A minibinder for ribosome-binding factor A

The target is ribosome-binding factor A from an Actinomycetota bacterium: MSKRTEKVAQAIQHALGDILIKDIKDPKLNLVSISKVEVTPDLKIADVYFTSLRTPADTVKQRLVKAEGALKSRLVKKVRLKYTPNLRFFEDKSTEYTLEISKILQDLDKEESDEK

The starting design is a 93-residue minibinder: SEYVDFVLDRFVDLLANLKKYSPEERLLTAKRANNVALLSEDEDFYNQVMKRIKEVEKRQGKKKAKKAFRHFLKLYKLFKRIKREKEAKKANQ

Predicted starting complex, target first:
Amino acid sequence: MSKRTEKVAQAIQHALGDILIKDIKDPKLNLVSISKVEVTPDLKIADVYFTSLRTPADTVKQRLVKAEGALKSRLVKKVRLKYTPNLRFFEDKSTEYTLEISKILQDLDKEESDEK
Amino acid sequence: SEYVDFVLDRFVDLLANLKKYSPEERLLTAKRANNVALLSEDEDFYNQVMKRIKEVEKRQGKKKAKKAFRHFLKLYKLFKRIKREKEAKKANQ
Repeated sequence: MSKRTEKVAQAIQHALGDILIKDIKDPKLNLVSISKVEVTPDLKIADVYFTSLRTPADTVKQRLVKAEGALKSRLVKKVRLKYTPNLRFFEDKSTEYTLEISKILQDLDKEESDEK
Repeated sequence: SEYVDFVLDRFVDLLANLKKYSPEERLLTAKRANNVALLSEDEDFYNQVMKRIKEVEKRQGKKKAKKAFRHFLKLYKLFKRIKREKEAKKANQ
């Protein structure tokens, strides 16, 4: 993947994160994390990988697909591209680091309880 | 920039006020911060977090700020390891 496509992917990832938090009025999408974006070399397609903590991934995907038009419209305002890529949504099924992060958070919680 | 500010503001609030957040909110907040760390230079990420911890000191006191910093160091060590591992995997492809 070229440096150009990597920079575009980073910009799209940040912009989509902001849009989902601030602009989309679907509470099921507020608990979604965009973990990775990959763009095609021609920049016409962006593959968006998401994780969701409570909402089933199929439900999240359906809502993201339904919101694609709104997401693209807002994306154009945040990322200066000649062409707004079409968005495809995939569940990020990786748990590679989730357990390690969760373990540290559990340890921190236990330490605070012991400090009463 | 706006997204990064939102993520890091919540991340530092979590570090200072862990019990305020449910386990699920903690995990989501930390994963978003890790995503920011992966896309940032290490020094820039560290400095942005430290700036916010200094604001915790001003607004919530030294005890809360010291706690936030201690919590930060544990997660930051993990975030740096994750970044190195992802870069190593990319280099082997």

The site has two main parts. One is the target's C-terminal helix, where Tyr97, Ile101, Ile104, Leu105 and Leu108 lie among acidic residues such as Glu100, Asp109 and Glu112. The other comprises the helix carrying His14, Asp18 and Ile21, the strand around Ser33, and the loop holding Arg54. The binder meets these surfaces with helices 1, 2 and 4 and the loop after helix 1.

All structures and binding effects here are computed estimates, untested by experiment. Each trial modifies the current lead, the best design so far, and is compared with it. Replaced residues always belong to the binder, and the residues they contact belong to the target.

Trial 1 makes Asn34→His/His71→Asn. Asn34, on helix 2, only grazes the target's Ile101, while His71, on helix 4, rests against Leu108 and Glu112. The prediction flags little change in affinity, and the starting design remains the current lead. His34 now leans on Ile101, and Asn71 keeps Leu108 but gives up Glu112. The changes may offset each other, or both may be minor.

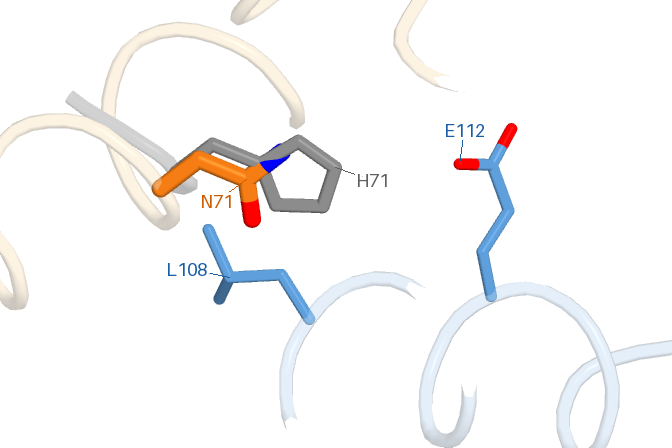
His71→Asn beside the target's Leu108 and Glu112, with the old side chain gray, the new one orange and target residues blue. Here and below, any dashes link polar atoms that lie close in one sampled model; a bond that most other predictions lack is treated as absent in the text.

In trial 2, consider Phe6→Glu, at a helix 1 position that touches the target's Ile21. Predicted affinity is essentially neither raised nor lowered, so the lead stands. Glu6 loses that contact and brings its negative charge near Asp18. Both changes look unfavorable, which suggests that this position contributes little.

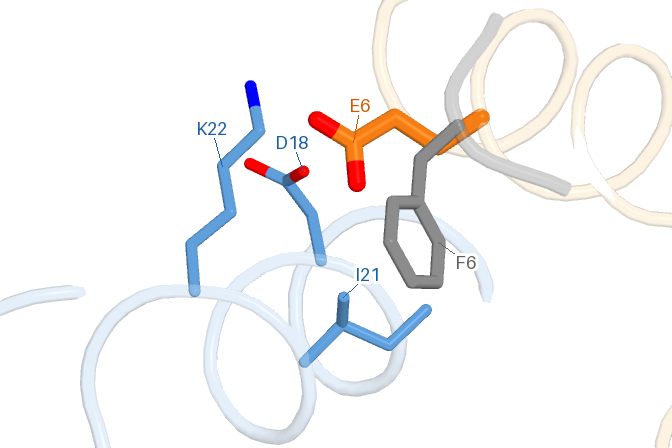
Phe6→Glu with the target's Asp18, Ile21 and Lys22.

Trial 3 makes Glu24→Asp on helix 2, where the glutamate lies against the target's Arg54 and forms a salt bridge with it. Following this replacement, the modeled complex shows greatly improved binding and becomes the current lead. Asp24 keeps the bridge and also touches the target's Leu31, while the binder's Lys31, Asn34 and Leu39 gain contacts and a few others lapse. Being one carbon shorter, aspartate may let helix 2 settle more snugly without sacrificing the charge pair.

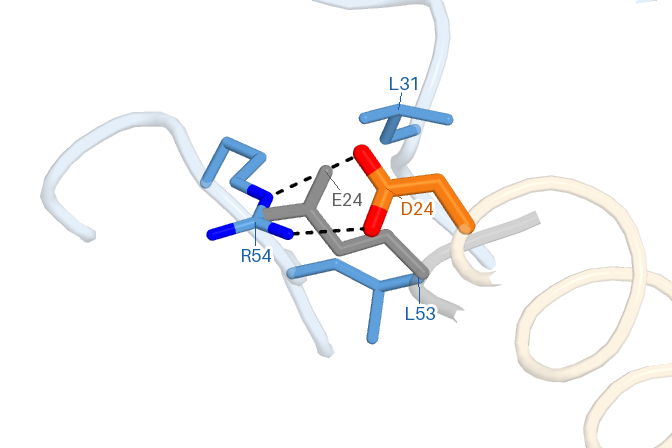
Glu24→Asp with the target's Leu31, Leu53 and Arg54.

Trial 4 makes Val4→Trp/Lys31→Glu. Val4, on helix 1, touches the target's His14. Lys31, on helix 2, hydrogen-bonds to Thr51 and Thr98 and lies against Leu53. The pair is likely to be strongly detrimental to binding and is dropped. Trp4 still meets His14, but Glu31 retains only the Thr98 bond. Losing lysine's reach and charge is a plausible cause, although the bulky tryptophan could also contribute.

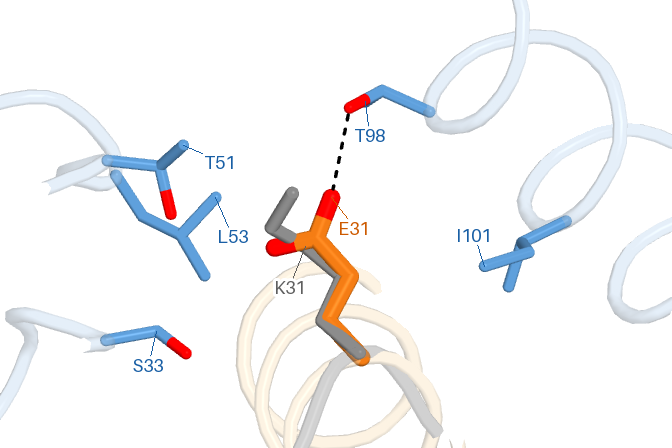
Lys31→Glu with the target's Ser33, Thr51, Leu53, Thr98 and Ile101.

Trial 5 makes Arg26→Met, at a helix 2 position that forms a salt bridge with the target's Asp109. The prediction flags a loss of affinity, and arginine stays. Met26 still touches Asp109 but cannot pair with its charge. Some new packing appears elsewhere, apparently too little to compensate for placing a nonpolar side chain against a carboxylate.

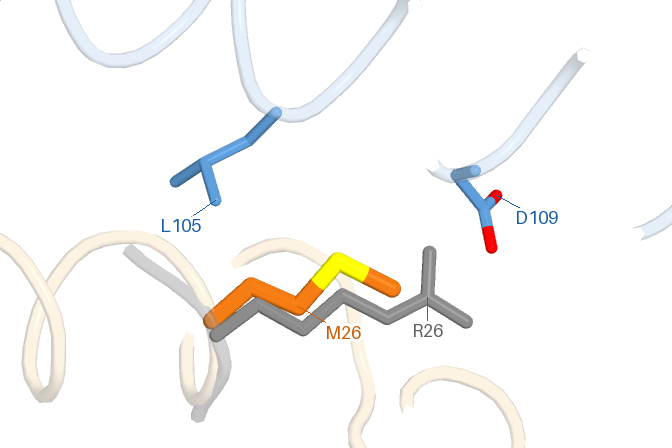
Arg26→Met with the target's Leu105 and Asp109.

Trial 6 considers Lys67→His on helix 4, where the lysine rests on the target's Glu112 and forms a salt bridge. Computed affinity stays about level, and the lead is unchanged. His67 makes no lasting target contact, so this bridge seems dispensable. Charge pairs at an interface's edge often add little, because water solvates both partners well.

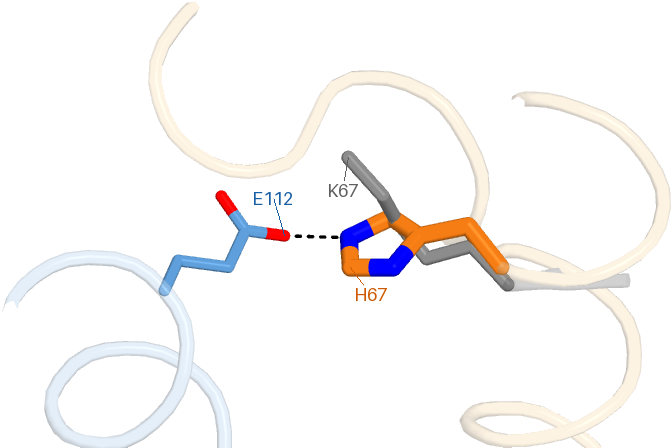
Lys67→His with the target's Glu112.

Trial 7 makes Arg26→Lys/Asn35→Tyr, both on helix 2. Arg26 pairs with the target's Asp109, while Asn35 hydrogen-bonds to the backbone of Ile34 and touches Ser35. With these replacements, the complex shows severely impaired binding in the model, and neither is kept. Lys26 preserves its salt bridge, but the binder's Lys19 loses its bridge to Asp109 and its bond to Ser113. Tyr35 trades the backbone bond for one to Asp92. The ring may be too large beside the strand, though the two effects cannot be separated.

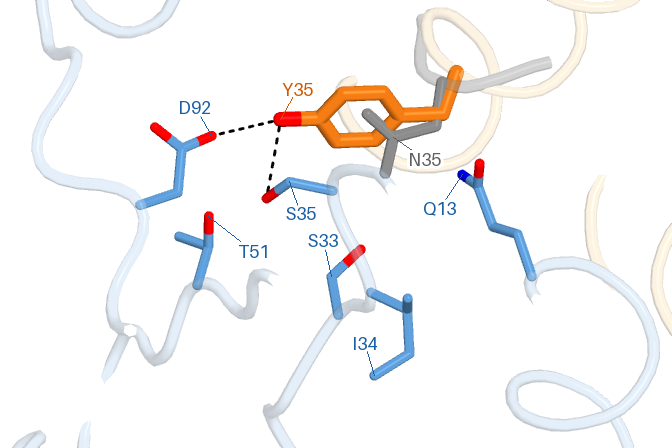
Asn35→Tyr with the target's Ser33, Ile34, Ser35 and Asp92.

Trial 8 makes Asn35→Asp/Leu78→Lys. Asn35 again starts against the target's Ile34 and Ser35, and Leu78, on helix 4, contacts Glu100, Ile101 and Ile104. The pair is predicted to be highly beneficial for binding, and both replacements join Asp24 in the current lead. Lys78 keeps touching Ile104 and takes over the Glu100 salt bridge from the binder's Arg81. Lysine plausibly suits this boundary, with its carbon chain on the nonpolar surface and its tip at the acid. Asp35 scarcely reaches the target, while the binder's Lys31 shifts its hydrogen bonding to the target's Ser35. Either replacement, or both, could account for the gain.

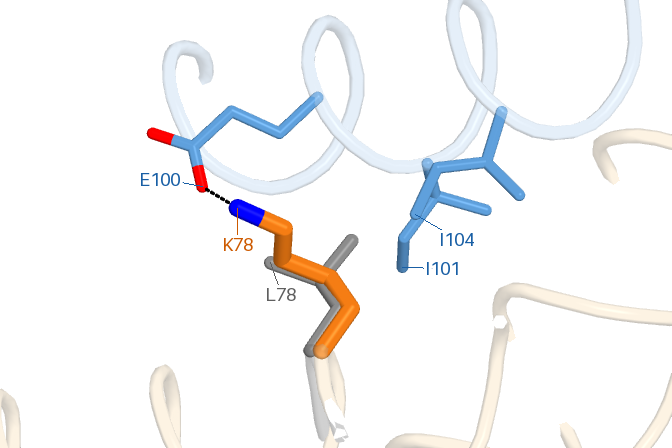
Leu78→Lys with the target's Glu100, Ile101 and Ile104.

Trial 9 makes Ala30→Phe on helix 2, where the alanine touches the target's Leu105. The model flags an affinity loss, so alanine is retained. Phe30 spreads across Ile101, Leu105 and Leu108, yet the binder's Lys19 loses its links to Asp109 and Ser113. The ring may wedge the target's helix away, gaining local packing at the expense of the wider fit.

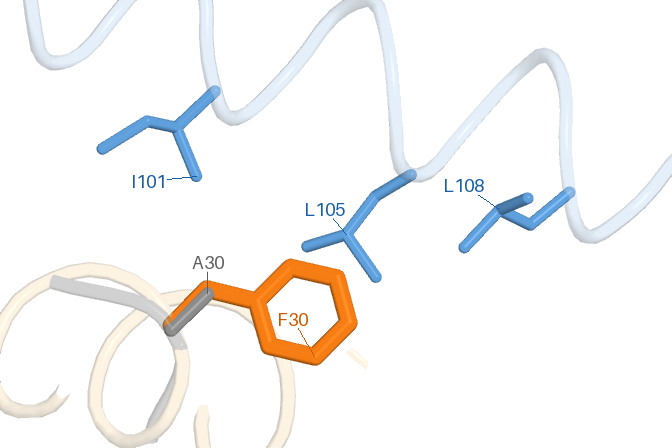
Ala30→Phe with the target's Ile101, Leu105 and Leu108.

For trial 10, consider Tyr3→Gln/Lys31→Asn. Tyr3, on helix 1, covers the target's His14, Gly17, Asp18 and Ile21, while Lys31 bonds to Ser35 and touches Thr51. Predicted affinity is sharply lowered, and the pair is discarded. Gln3 leaves Gly17 and Ile21, though it reaches the target's own Lys78, and Asn31 only brushes the surface. Losing either the flat ring or the long lysine could explain the drop.

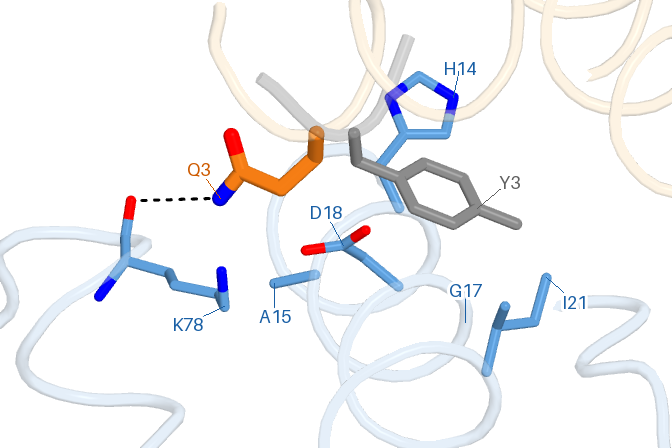
Tyr3→Gln with the target's His14, Gly17, Asp18, Ile21 and Lys78.

Trial 11 makes His71→Lys, at the helix 4 position touching the target's Leu108 and Glu112. The resulting complex shows roughly unchanged predicted binding, so the lead holds. Lys71 keeps Leu108 and forms a salt bridge with Glu112, while the binder's Lys67 switches from Glu112 to Glu115. Rearranging charge partners along this edge appears to bring little net benefit.

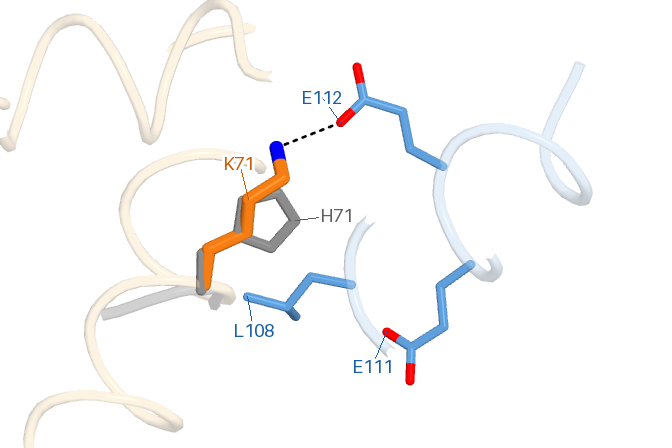
His71→Lys with the target's Leu108, Glu111 and Glu112.

Trial 12 makes Arg32→Lys/Leu39→Trp, both on helix 2. Arg32 lies on the target's Ile21 and bonds to the Val32 backbone, while Leu39 contacts Gln10, Gln13 and His14. The pair is likely detrimental to binding and is not carried forward. Lys32 gives up both interactions and touches Ser33 instead. Trp39 leaves His14 but reaches Ala9 and Lys36 and hydrogen-bonds to Gln10 and Gln13. The missing arginine anchor may outweigh these additions, or tryptophan may itself fit poorly.

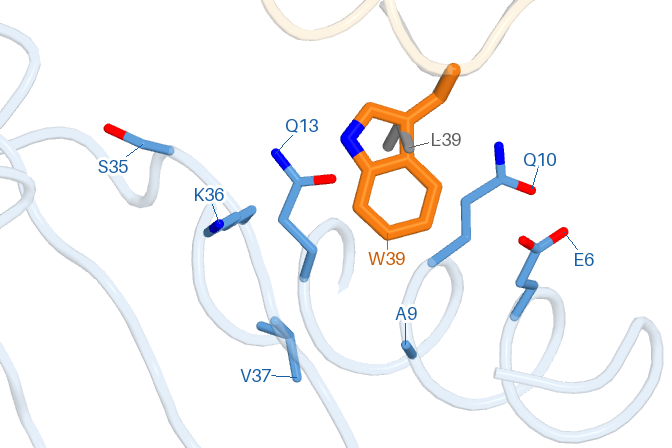
Leu39→Trp with the target's Ala9, Gln10, Gln13 and Lys36.

Trial 13 makes Lys67→Arg/Lys74→Arg on helix 4. Lys67 pairs with the target's Glu112, and Lys74 pairs with Glu111 while resting on Leu108. The prediction flags no appreciable effect on affinity, and the lysines stay. The arginines reproduce the same contacts, suggesting that either long, positive side chain serves here.

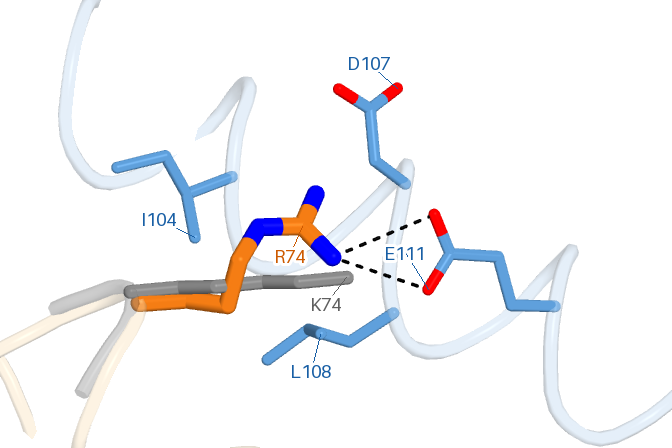
Lys74→Arg with the target's Ile104, Asp107, Leu108 and Glu111.

Trial 14 considers Lys31→Asp/Leu39→Glu. Lys31 engages the target's Ser35 and Thr51, and Leu39 sits against Gln10, Gln13 and His14. Modeled affinity is lowered, leaving the lead in place. Asp31 bonds to Thr98 instead, Glu39 bonds to His14 but leaves Gln13, and helix 2 loses packing against Leu53 and Leu105. Every trial that removes Lys31 has fared worse, which suggests that it matters, although a second replacement always accompanies it.

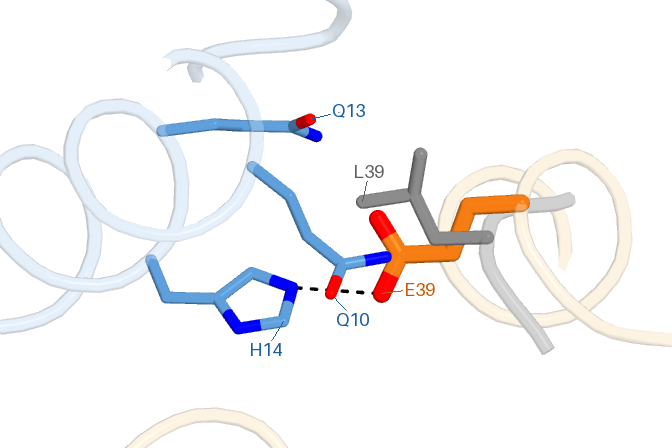
Leu39→Glu with the target's Gln10, Gln13 and His14.

Trial 15 makes Lys19→Tyr/Phe79→Tyr. Lys19, in the loop, forms a salt bridge with the target's Asp109 and hydrogen-bonds to that residue's backbone and to Ser113. Phe79, on helix 4, touches Ile101. Following these replacements, predicted binding is about the same, and neither is adopted. Tyr79 keeps Ile101, while Tyr19 leaves Asp109, lies on Glu112 and bonds to Ser113. The loop can apparently hold this end of the helix without that salt bridge.

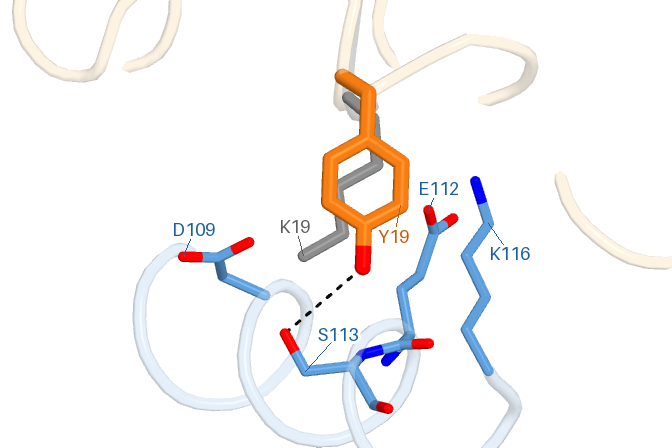
Lys19→Tyr with the target's Asp109, Glu112, Ser113 and Lys116.

Trial 16 makes Leu18→Lys/Ile82→Tyr. Leu18, in the loop, contacts the target's Leu108, Asp109 and Glu112, while Ile82, on helix 4, contacts Tyr97 and Ile101. The pair is expected to harm binding and is set aside. Lys18 gains a salt bridge to Asp109, but neighboring Lys19 loses its links to Asp109 and Ser113, perhaps through competition. Tyr82 bonds to Ser94 and leaves Ile101. Both replacements trade nonpolar character for polar interactions, and either could be costly.

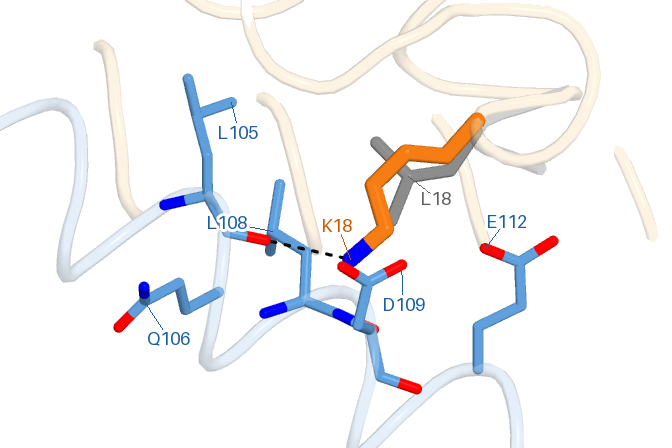
Leu18→Lys with the target's Leu105, Leu108, Asp109 and Glu112.

Trial 17 makes Asp35→His, at a helix 2 position that only skims the target's Gln13, Ser33, Ile34 and Ser35. The model flags a large affinity loss, and aspartate stays. His35 hydrogen-bonds to Ser33 and the Ile34 backbone and touches Ser35, so its own contacts do not explain the result. Meanwhile, the binder's Lys31 swings from the target's Ser35 to Thr51 and Thr98. A small acid may help position that lysine, or a ring may crowd the strand, as suspected for Tyr35.

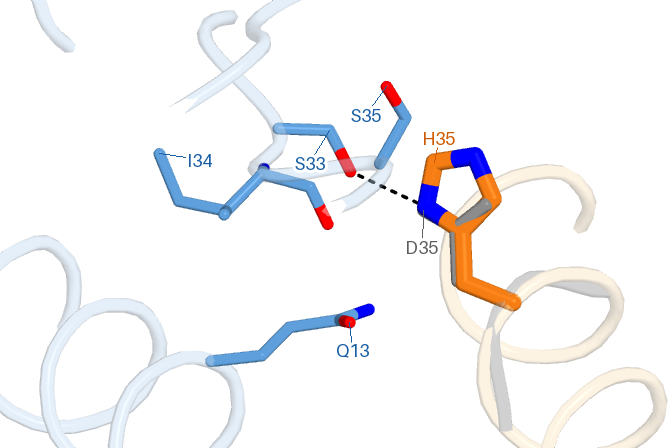
Asp35→His with the target's Gln13, Ser33, Ile34 and Ser35.

In trial 18, consider Tyr3→Phe/Lys19→Arg. Tyr3 covers the target's His14, Gly17, Asp18 and Ile21, and Lys19 holds Asp109 and Ser113. Predicted affinity barely moves, and the lead is retained. Both new residues preserve these contacts, with Arg19 also touching Glu112. At position 3, the ring seems to do the work without needing the hydroxyl.

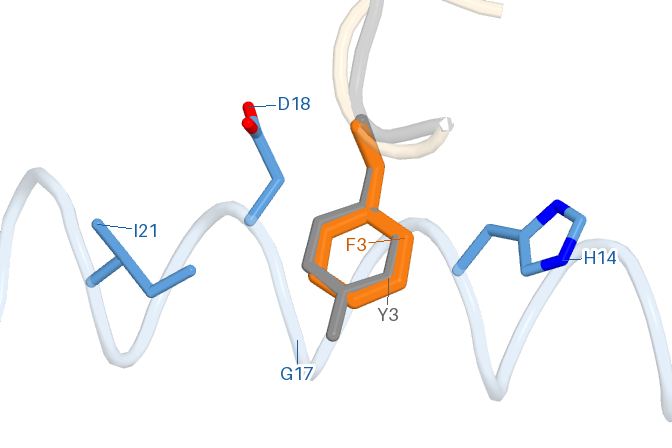
Tyr3→Phe with the target's His14, Gly17, Asp18 and Ile21.

Trial 19 makes Glu2→Gln on helix 1, where the glutamate pairs with the target's Lys22 but also lies near the like-charged Asp18. The modified complex shows essentially unchanged binding in the prediction, so glutamate remains. Gln2 hydrogen-bonds to Lys22. Removing the charge eliminates both an attraction and a repulsion, which may roughly cancel.

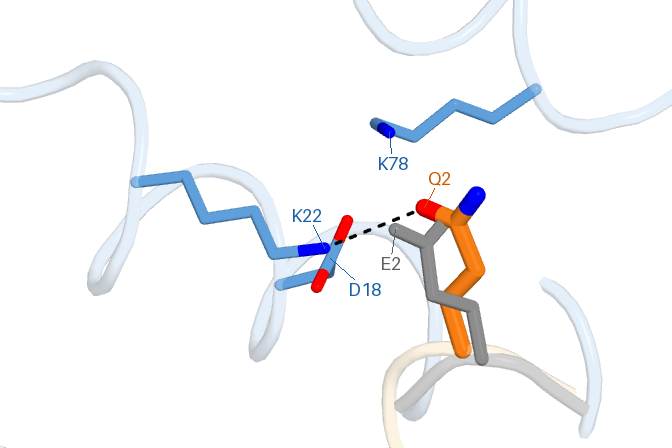
Glu2→Gln with the target's Asp18, Lys22 and Lys78.

The best design overall comes from trial 8 and carries Glu24→Asp/Asn35→Asp/Leu78→Lys. It is predicted to bind far better than the start, with a confidently modeled interface. Its sequence is: SEYVDFVLDRFVDLLANLKKYSPDERLLTAKRANDVALLSEDEDFYNQVMKRIKEVEKRQGKKKAKKAFRHFLKLYKKFKRIKREKEAKKANQ

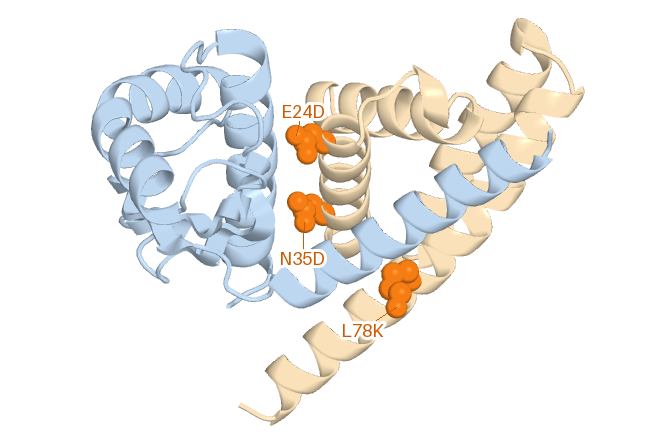
The whole final complex, with the target pale blue, the binder pale orange and the side chains that differ from the start as orange spheres.

Along the target's C-terminal helix, the predictions favor nonpolar packing bordered by positive charge. The binder's Leu18, Leu27, Leu75, Phe79 and Ile82 supply the packing, although Leu27 and Leu75 are never varied. Position 30 does better small, position 26 favors arginine over a nonpolar residue at the target's Asp109, and Lys78 appears well suited to Glu100 and Ile104.

Across the rest of the site, the predictions favor short acids at binder positions 24 and 35, the first paired with the target's Arg54. Evidence from paired replacements also supports an aromatic ring at position 3, lysine at 31, arginine at 32 and leucine at 39. Positions 2, 6, 19, 67, 71 and 74 tolerate the alternatives tried.

The changes to avoid are rings at positions 30 and 35, shorter or acidic residues at 31, and probably a lysine at 18 competing for the target's Asp109. Extra local contacts often accompany weaker predicted binding, so each side chain is best judged by how the whole interface settles around it.